User: The target is a glyoxalase-like domain-containing protein from unclassified Chloroflexota.

Target sequence: MSLRVLEVVIDCADHGSVVEFWAAALGYERQEVNEQYVGLVPPQPATPGRPPILFQKVPEPKVVKNRVHLDLAGDVMADEVARLVGLGATVIAERSLGALTWTVMADPAGNEFCVSGG

Starting nanobody, numbered sequentially: QVQLQESGGGLVQPGGSLRLSCAASGRTTGVANMSWFRQAPGKEREFVAVAVVVIDKTFYADSVQGRFTVSRDDAKNTVYLQMNSLKPEDTAVYYCAIDLRGEDGSSTRYWGQGTQVTVSA

Modelled complex:
Amino acid sequence: MSLRVLEVVIDCADHGSVVEFWAAALGYERQEVNEQYVGLVPPQPATPGRPPILFQKVPEPKVVKNRVHLDLAGDVMADEVARLVGLGATVIAERSLGALTWTVMADPAGNEFCVSGG
Amino acid sequence: QVQLQESGGGLVQPGGSLRLSCAASGRTTGVANMSWFRQAPGKEREFVAVAVVVIDKTFYADSVQGRFTVSRDDAKNTVYLQMNSLKPEDTAVYYCAIDLRGEDGSSTRYWGQGTQVTVSA
């Protein structure tokens, strides 16, 4: 078995606000590839759990909820939610399963993702 | 299509208090966040506080936690920032921002013009 997750690909209408949001949200660095692709890479040194993200321009608009989303963890959920809202995210819901809680959010392009604490 | 007007800024002594207001007019359907930011001379605009509508919760930057309180008056489409125990470091232009979420889930941030807050002896 030799497959590994290399990166996460996000389709987008353009490389504007959604790329800037994720760069700031994750502390990633922007890398121009070409007109269709822009990458976000983690800063050095490499650490586990920080895959690169590739933004692919596509002509199709988002019309339904994404069936795959990022599930992010930070040290203090409330602090990360506040920071992400400041960067342009919106909150969809708070969820729980027993003692586990998380916040469902959307990026500026409407892509859903989750944030939980450490 | 949304207009934001801040008010309540001014000159205040260290330790004093001010209450900022931001009135929203125009198309206000889909308000997700009502936020305050500030920008000191020579610095970048920074987040201060937010009222998150769908969960009815407020969040604050560390530098203002415990001193500032954000609140909403939905009948007036107004967000407030109560600033207590003011410090010279709080001197900045304060901006209101509102995030409107569209039916496709995307969001747009609208900014007010800003109101000056000066904290000096």

Model: All structures and binding effects here are computed, not measured.

User: What does asparagine in place of Val54, in the nanobody's CDR2, do?

Model: It is predicted to be beneficial. Valine rests against target Val91 and Ile92, whereas asparagine hydrogen-bonds to their backbone. Its amide probably satisfies polar groups along this strand that valine can only cover. This design becomes the incumbent.

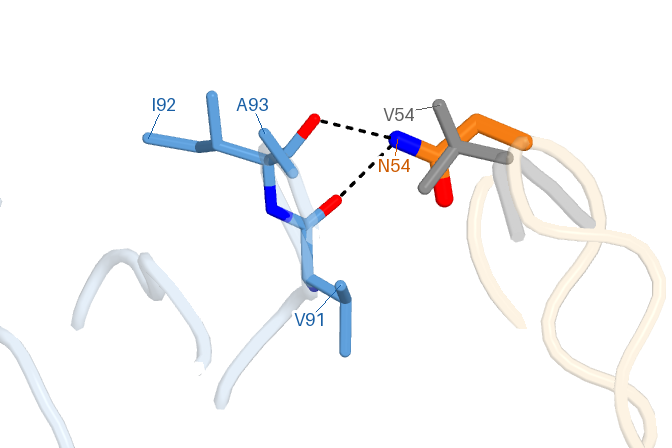
Asparagine in place of Val54 (old side chain gray, new orange), beside target Val91, Ile92 and Ala93 (blue). Each close-up shows one of several predicted models, with close polar atoms joined by dashes; the text counts only contacts that most of the models share.

User: What about valine in place of both Ala32, in CDR1, and Asn54?

Model: The pair is predicted to be strongly deleterious. Val32 meets target Thr90 as alanine does, but Val54 gives up the backbone hydrogen bonds and only grazes the strand. Undoing the earlier gain probably explains part of the drop.

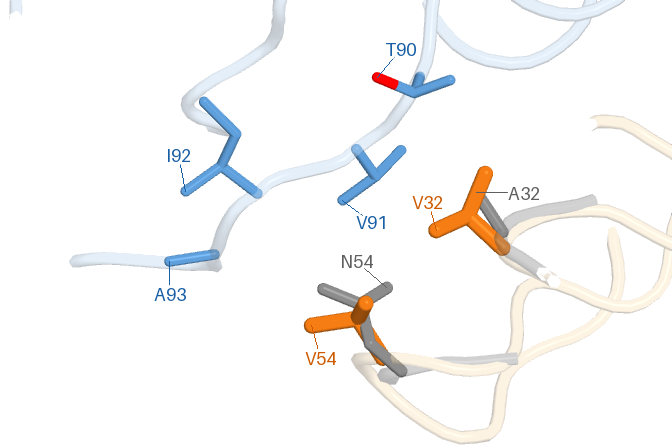
Valine at 32 and 54, near target Thr90, Val91 and Ile92.

User: And methionine in place of Arg101, in CDR3?

Model: The prediction is strongly deleterious. Both side chains lie against target Thr90, so the contacts do not explain the loss. Arginine's charge or hydrogen-bonding ability may matter.

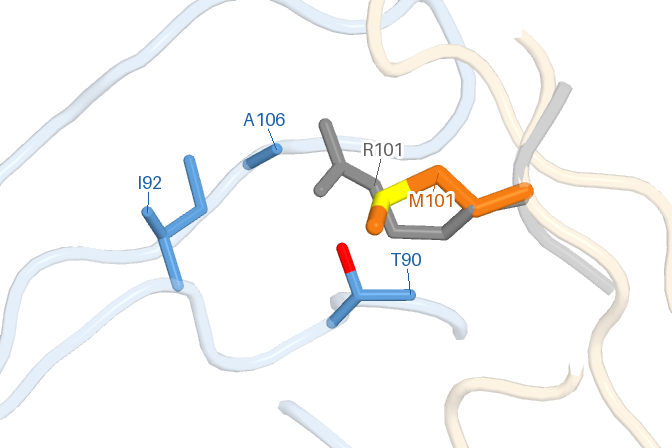
Methionine in place of Arg101, near target Thr90 and Ile92.

User: How about glutamate in place of Arg101, with glycine in place of Asp104?

Model: This design is also predicted to be strongly deleterious. Gly104 gains a backbone hydrogen bond to target Lys62, which aspartate hardly reaches. However, Glu101 reverses the charge and nearly leaves target Thr90, while the binder's Asn54 loses its bond to target Ile92. Neither replacement can be blamed alone.

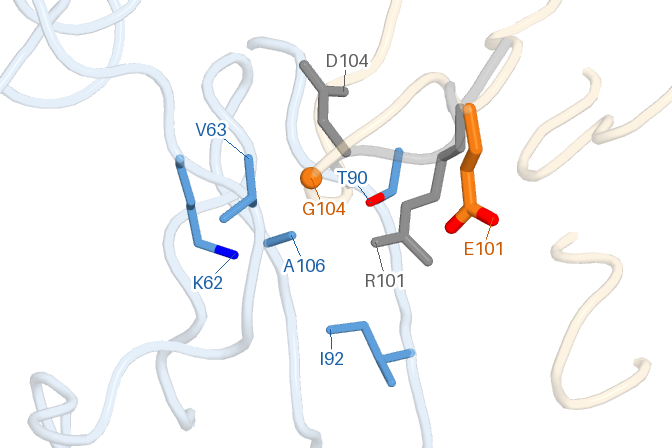
Glutamate at 101 and glycine at 104, near target Lys62 and Thr90.

User: Further along CDR3, what of arginine in place of Ser106 and threonine in place of Ser107?

Model: Together they are predicted to be deleterious. Position 106 loses most of its contact with target Ala109, and 107 trades a backbone hydrogen bond with target Pro108 for contact with Thr90. CDR1's contacts shift too. The small serines may fit this target loop more closely.

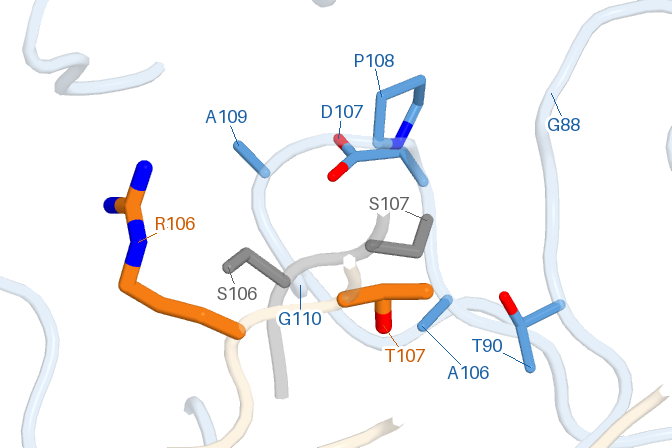
Arginine at 106 and threonine at 107, near target Thr90, Pro108 and Ala109.

User: What happens with serine in place of Asn33, in CDR1?

Model: A deleterious effect is predicted. Asparagine sits against target Val85 and hydrogen-bonds to the backbone of target Ala89. Serine keeps only a faint contact with Val85, probably because it is too short.

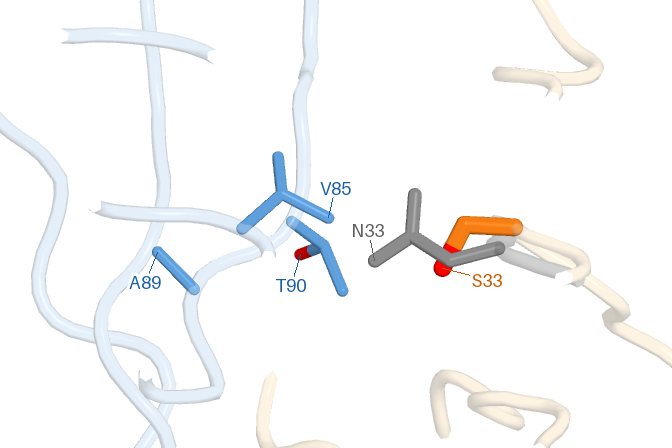
Serine in place of Asn33, near target Val85 and Ala89.

User: And proline in place of Val52, with isoleucine in place of Phe59, both in CDR2?

Model: The combination is predicted to be deleterious. Proline keeps valine's contact with target Val91. Phenylalanine spans Ala78, Val81 and Ala82 on the target helix, but isoleucine reaches only Ala82. That smaller nonpolar footprint is a plausible cause, though the binder's Asn54 also loses a hydrogen bond.

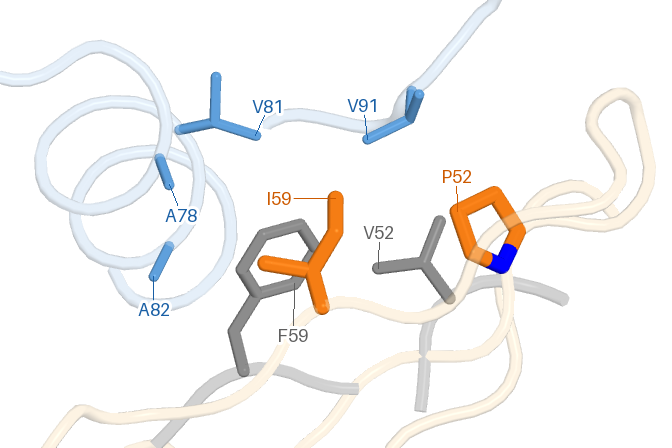
Proline at 52 and isoleucine at 59, near target Ala78, Val81, Ala82 and Val91.

User: How does tryptophan in place of Val52 fare?

Model: It is predicted to be strongly deleterious, and no reliable bound structure emerges. Valine fits against target Val91, where there may be no room for so large a ring system.

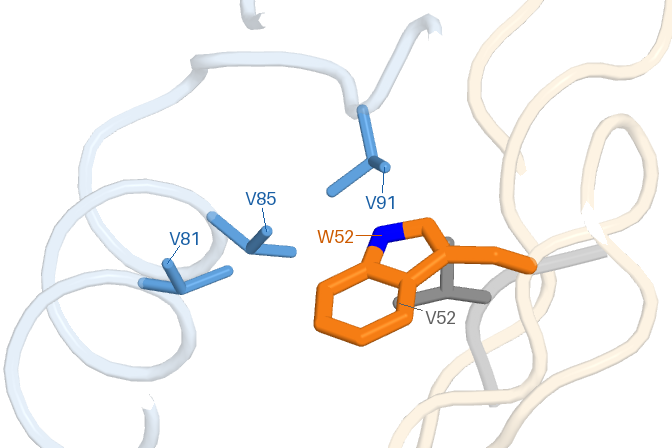
Tryptophan in place of Val52, near target Val81, Val85 and Val91.

User: What about asparagine in place of Ser106 and lysine in place of Ser107?

Model: These are predicted to be strongly deleterious. The serines contact target Ala109 and Pro108, but the new complex is too uncertain to describe. Larger side chains may again fit this loop poorly.

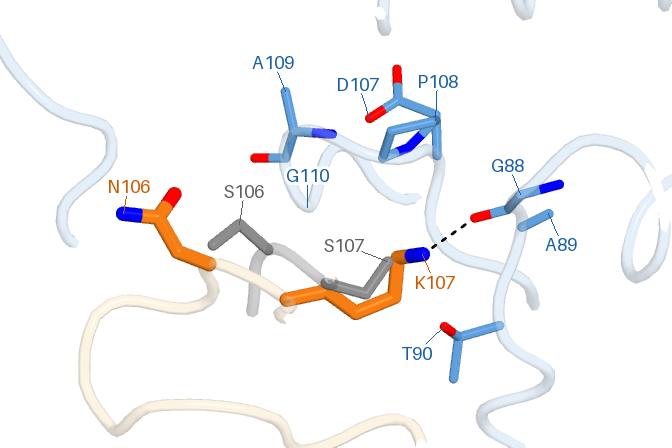
Asparagine at 106 and lysine at 107, near target Pro108 and Ala109.

User: And valine in place of Asn54, with leucine in place of Gly102?

Model: The predicted effect is deleterious. Neither glycine nor leucine at 102 contacts the target consistently. Val54 exchanges the backbone hydrogen bonds for nonpolar contact with target Val91 and Ile92, which is the likelier cause, given the first design.

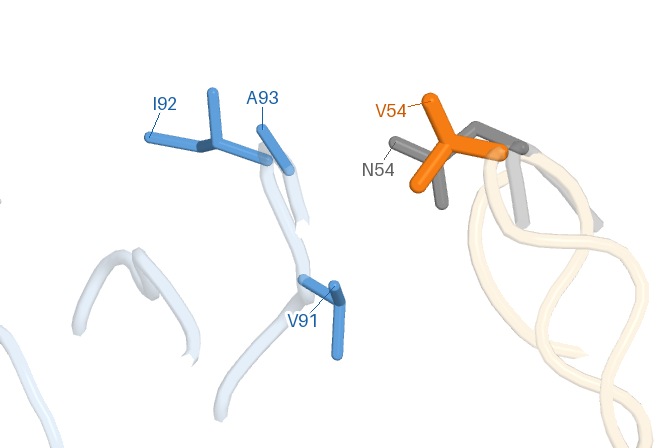
Valine in place of Asn54, beside target Val91, Ile92 and Ala93.

User: What does serine in place of Ala32 do?

Model: Small as it is, this replacement is predicted to be strongly deleterious. Alanine nestles against target Thr90, and serine scarcely meets it. A hydroxyl may be unwelcome in this nonpolar contact.

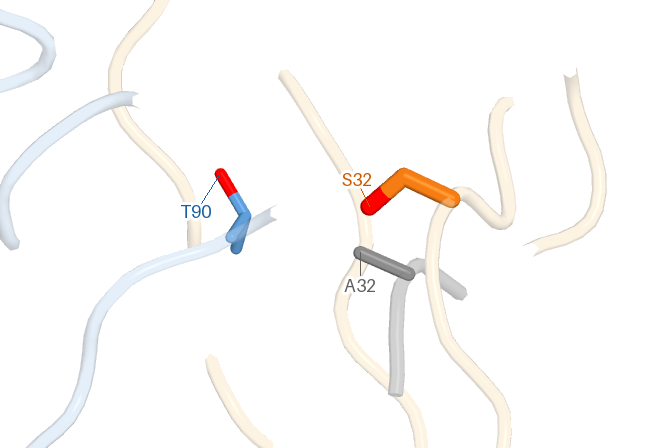
Serine in place of Ala32, near target Thr90.

User: How about leucine in place of Ala32, with proline in place of Val52?

Model: This pair is predicted to be beneficial. Leucine keeps the contact with target Thr90 and extends to Ile92, while proline stays against target Val91. The binder's Asn33 moves its hydrogen bond from the backbone of target Ala89 to that of Val91, which Asn54 releases. Leucine's longer reach may help, but the credit cannot be divided. The incumbent now carries Leu32, Pro52 and Asn54.

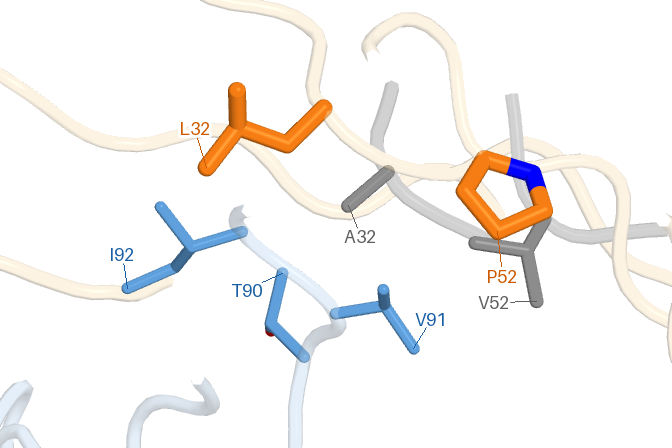
Leucine at 32 and proline at 52, against target Thr90, Val91 and Ile92.

User: What of isoleucine in place of both Asn54 and Arg101?

Model: The design is predicted to be strongly deleterious, with no dependable binding geometry. In the incumbent, Asn54 hydrogen-bonds to the backbone of target Ile92. Arg101, despite the like charge of target Lys62 nearby, lies on Ile92, bonds to the Gly110 backbone and forms a salt bridge with Glu112. Isoleucine's side chain can supply none of these polar interactions.

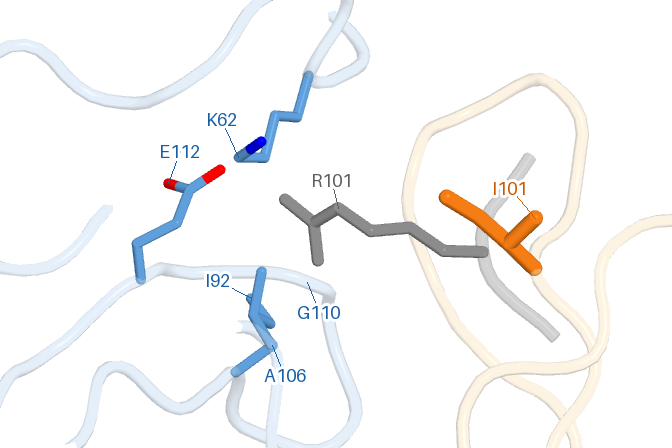
Isoleucine in place of Arg101, near target Lys62, Ile92, Gly110 and Glu112.

User: And leucine in place of Asn33, with lysine in place of Arg109, in CDR3?

Model: Strongly deleterious is the prediction, and the complex cannot be modelled with confidence. Asn33 bonds to the backbone of target Val91, and Arg109 to that of target Val85 and Ala89. Leucine's side chain cannot hydrogen-bond, and lysine keeps the charge but lacks arginine's broad array of donors. Either could matter.

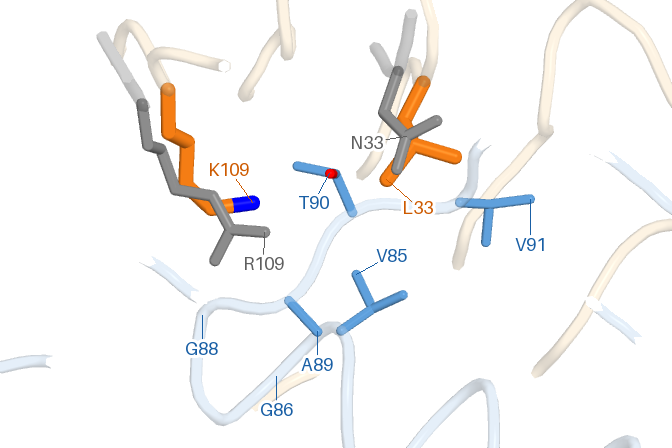
Leucine at 33 and lysine at 109, near target Val85, Ala89 and Val91.

User: What about isoleucine in place of Asn33?

Model: It is predicted to be strongly deleterious, again leaving the bound arrangement uncertain. Asparagine both touches target Thr90 and Val91 and bonds to the backbone. Taken with the serine result, this suggests that the position needs both polarity and reach.

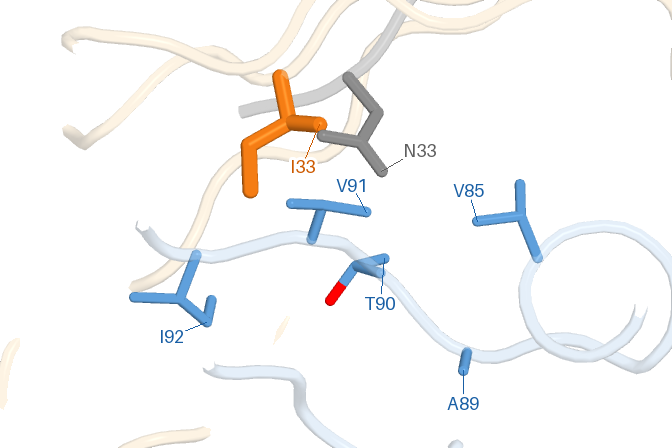
Isoleucine in place of Asn33, near target Thr90 and Val91.

User: How does phenylalanine in place of Asn54 fare?

Model: That replacement is predicted to be deleterious. The hydrogen bond to the backbone of target Ile92 disappears, and the ring only brushes that residue. As with valine, nonpolar bulk seems a poor substitute for the amide.

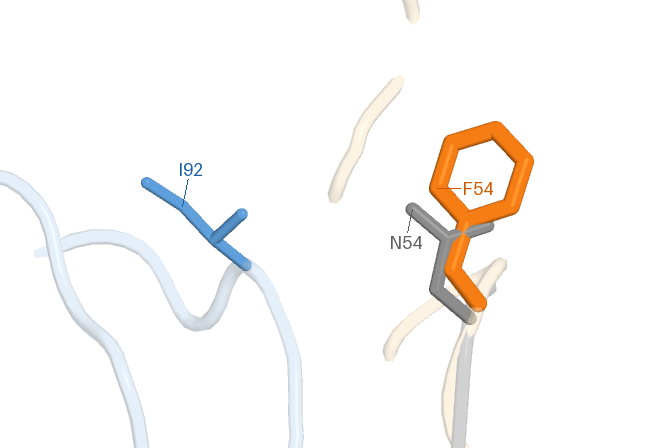
Phenylalanine in place of Asn54, beside target Ile92.

User: And leucine in place of Pro52, with threonine in place of Asp99, in CDR3?

Model: The two are predicted to be strongly deleterious. Leucine still meets target Val91, but Thr99 loses aspartate's hydrogen bond and most of its contact with target Thr90. The binder's Asn33 also loses its hold on both residues, which new contacts elsewhere apparently do not offset. The replacements' separate roles are unresolved.

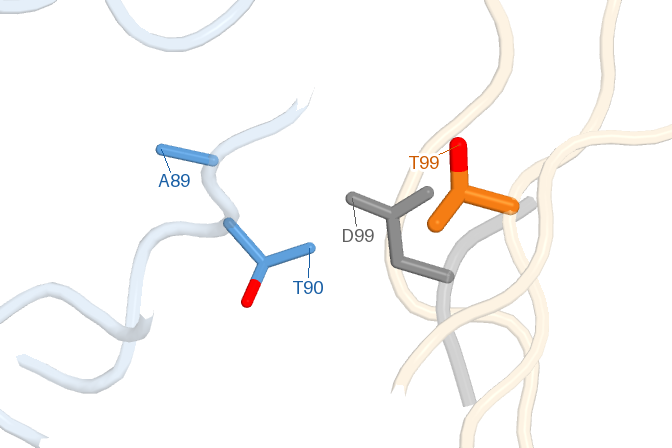
Threonine in place of Asp99, near target Ala89 and Thr90.

User: Which design is best overall, and what does this target want?

Model: The incumbent with Leu32, Pro52 and Asn54 is best, with a confidently modelled interface and much better predicted binding than the start.

Its sequence: QVQLQESGGGLVQPGGSLRLSCAASGRTTGVLNMSWFRQAPGKEREFVAVAPVNIDKTFYADSVQGRFTVSRDDAKNTVYLQMNSLKPEDTAVYYCAIDLRGEDGSSTRYWGQGTQVTVSA

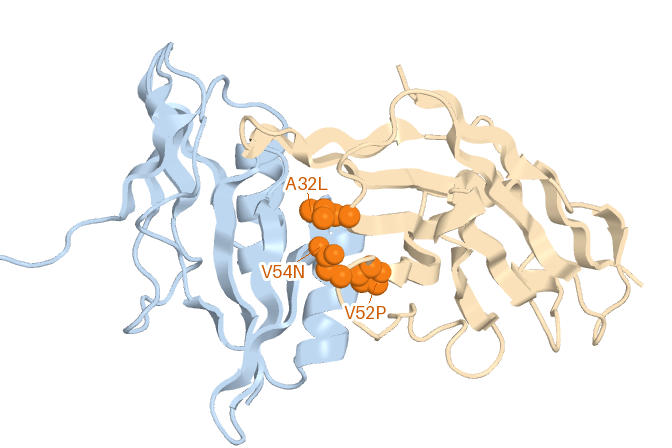
The final complex, with the target pale blue, the binder pale orange and the changed side chains as orange spheres.

The predictions favor polar side chains that bond to the target's backbone: the binder's Asn33 and Asn54 along the strand at Val91 and Ile92, and its Arg109 at Val85 and Ala89. They also favor keeping Arg101, which pairs with target Glu112, and Asp99, which bonds to target Thr90.

Nonpolar contacts surround these bonds. The binder's Leu32 covers target Thr90 and Ile92, a compact residue at 52 meets target Val91, and Phe59 lies on the target helix. Support for Leu32, Pro52, Phe59, Asp99 and Arg109 comes only from paired replacements. The binder's Phe37, Phe47 and Val50 also touch the helix, and its Ile55 and Lys57 meet target Glu94, but these are untested.

The predictions argue against nonpolar side chains at binder positions 33, 54 and 101, serine at 32 or 33, tryptophan at 52, and enlarging the serines at 106 and 107 together.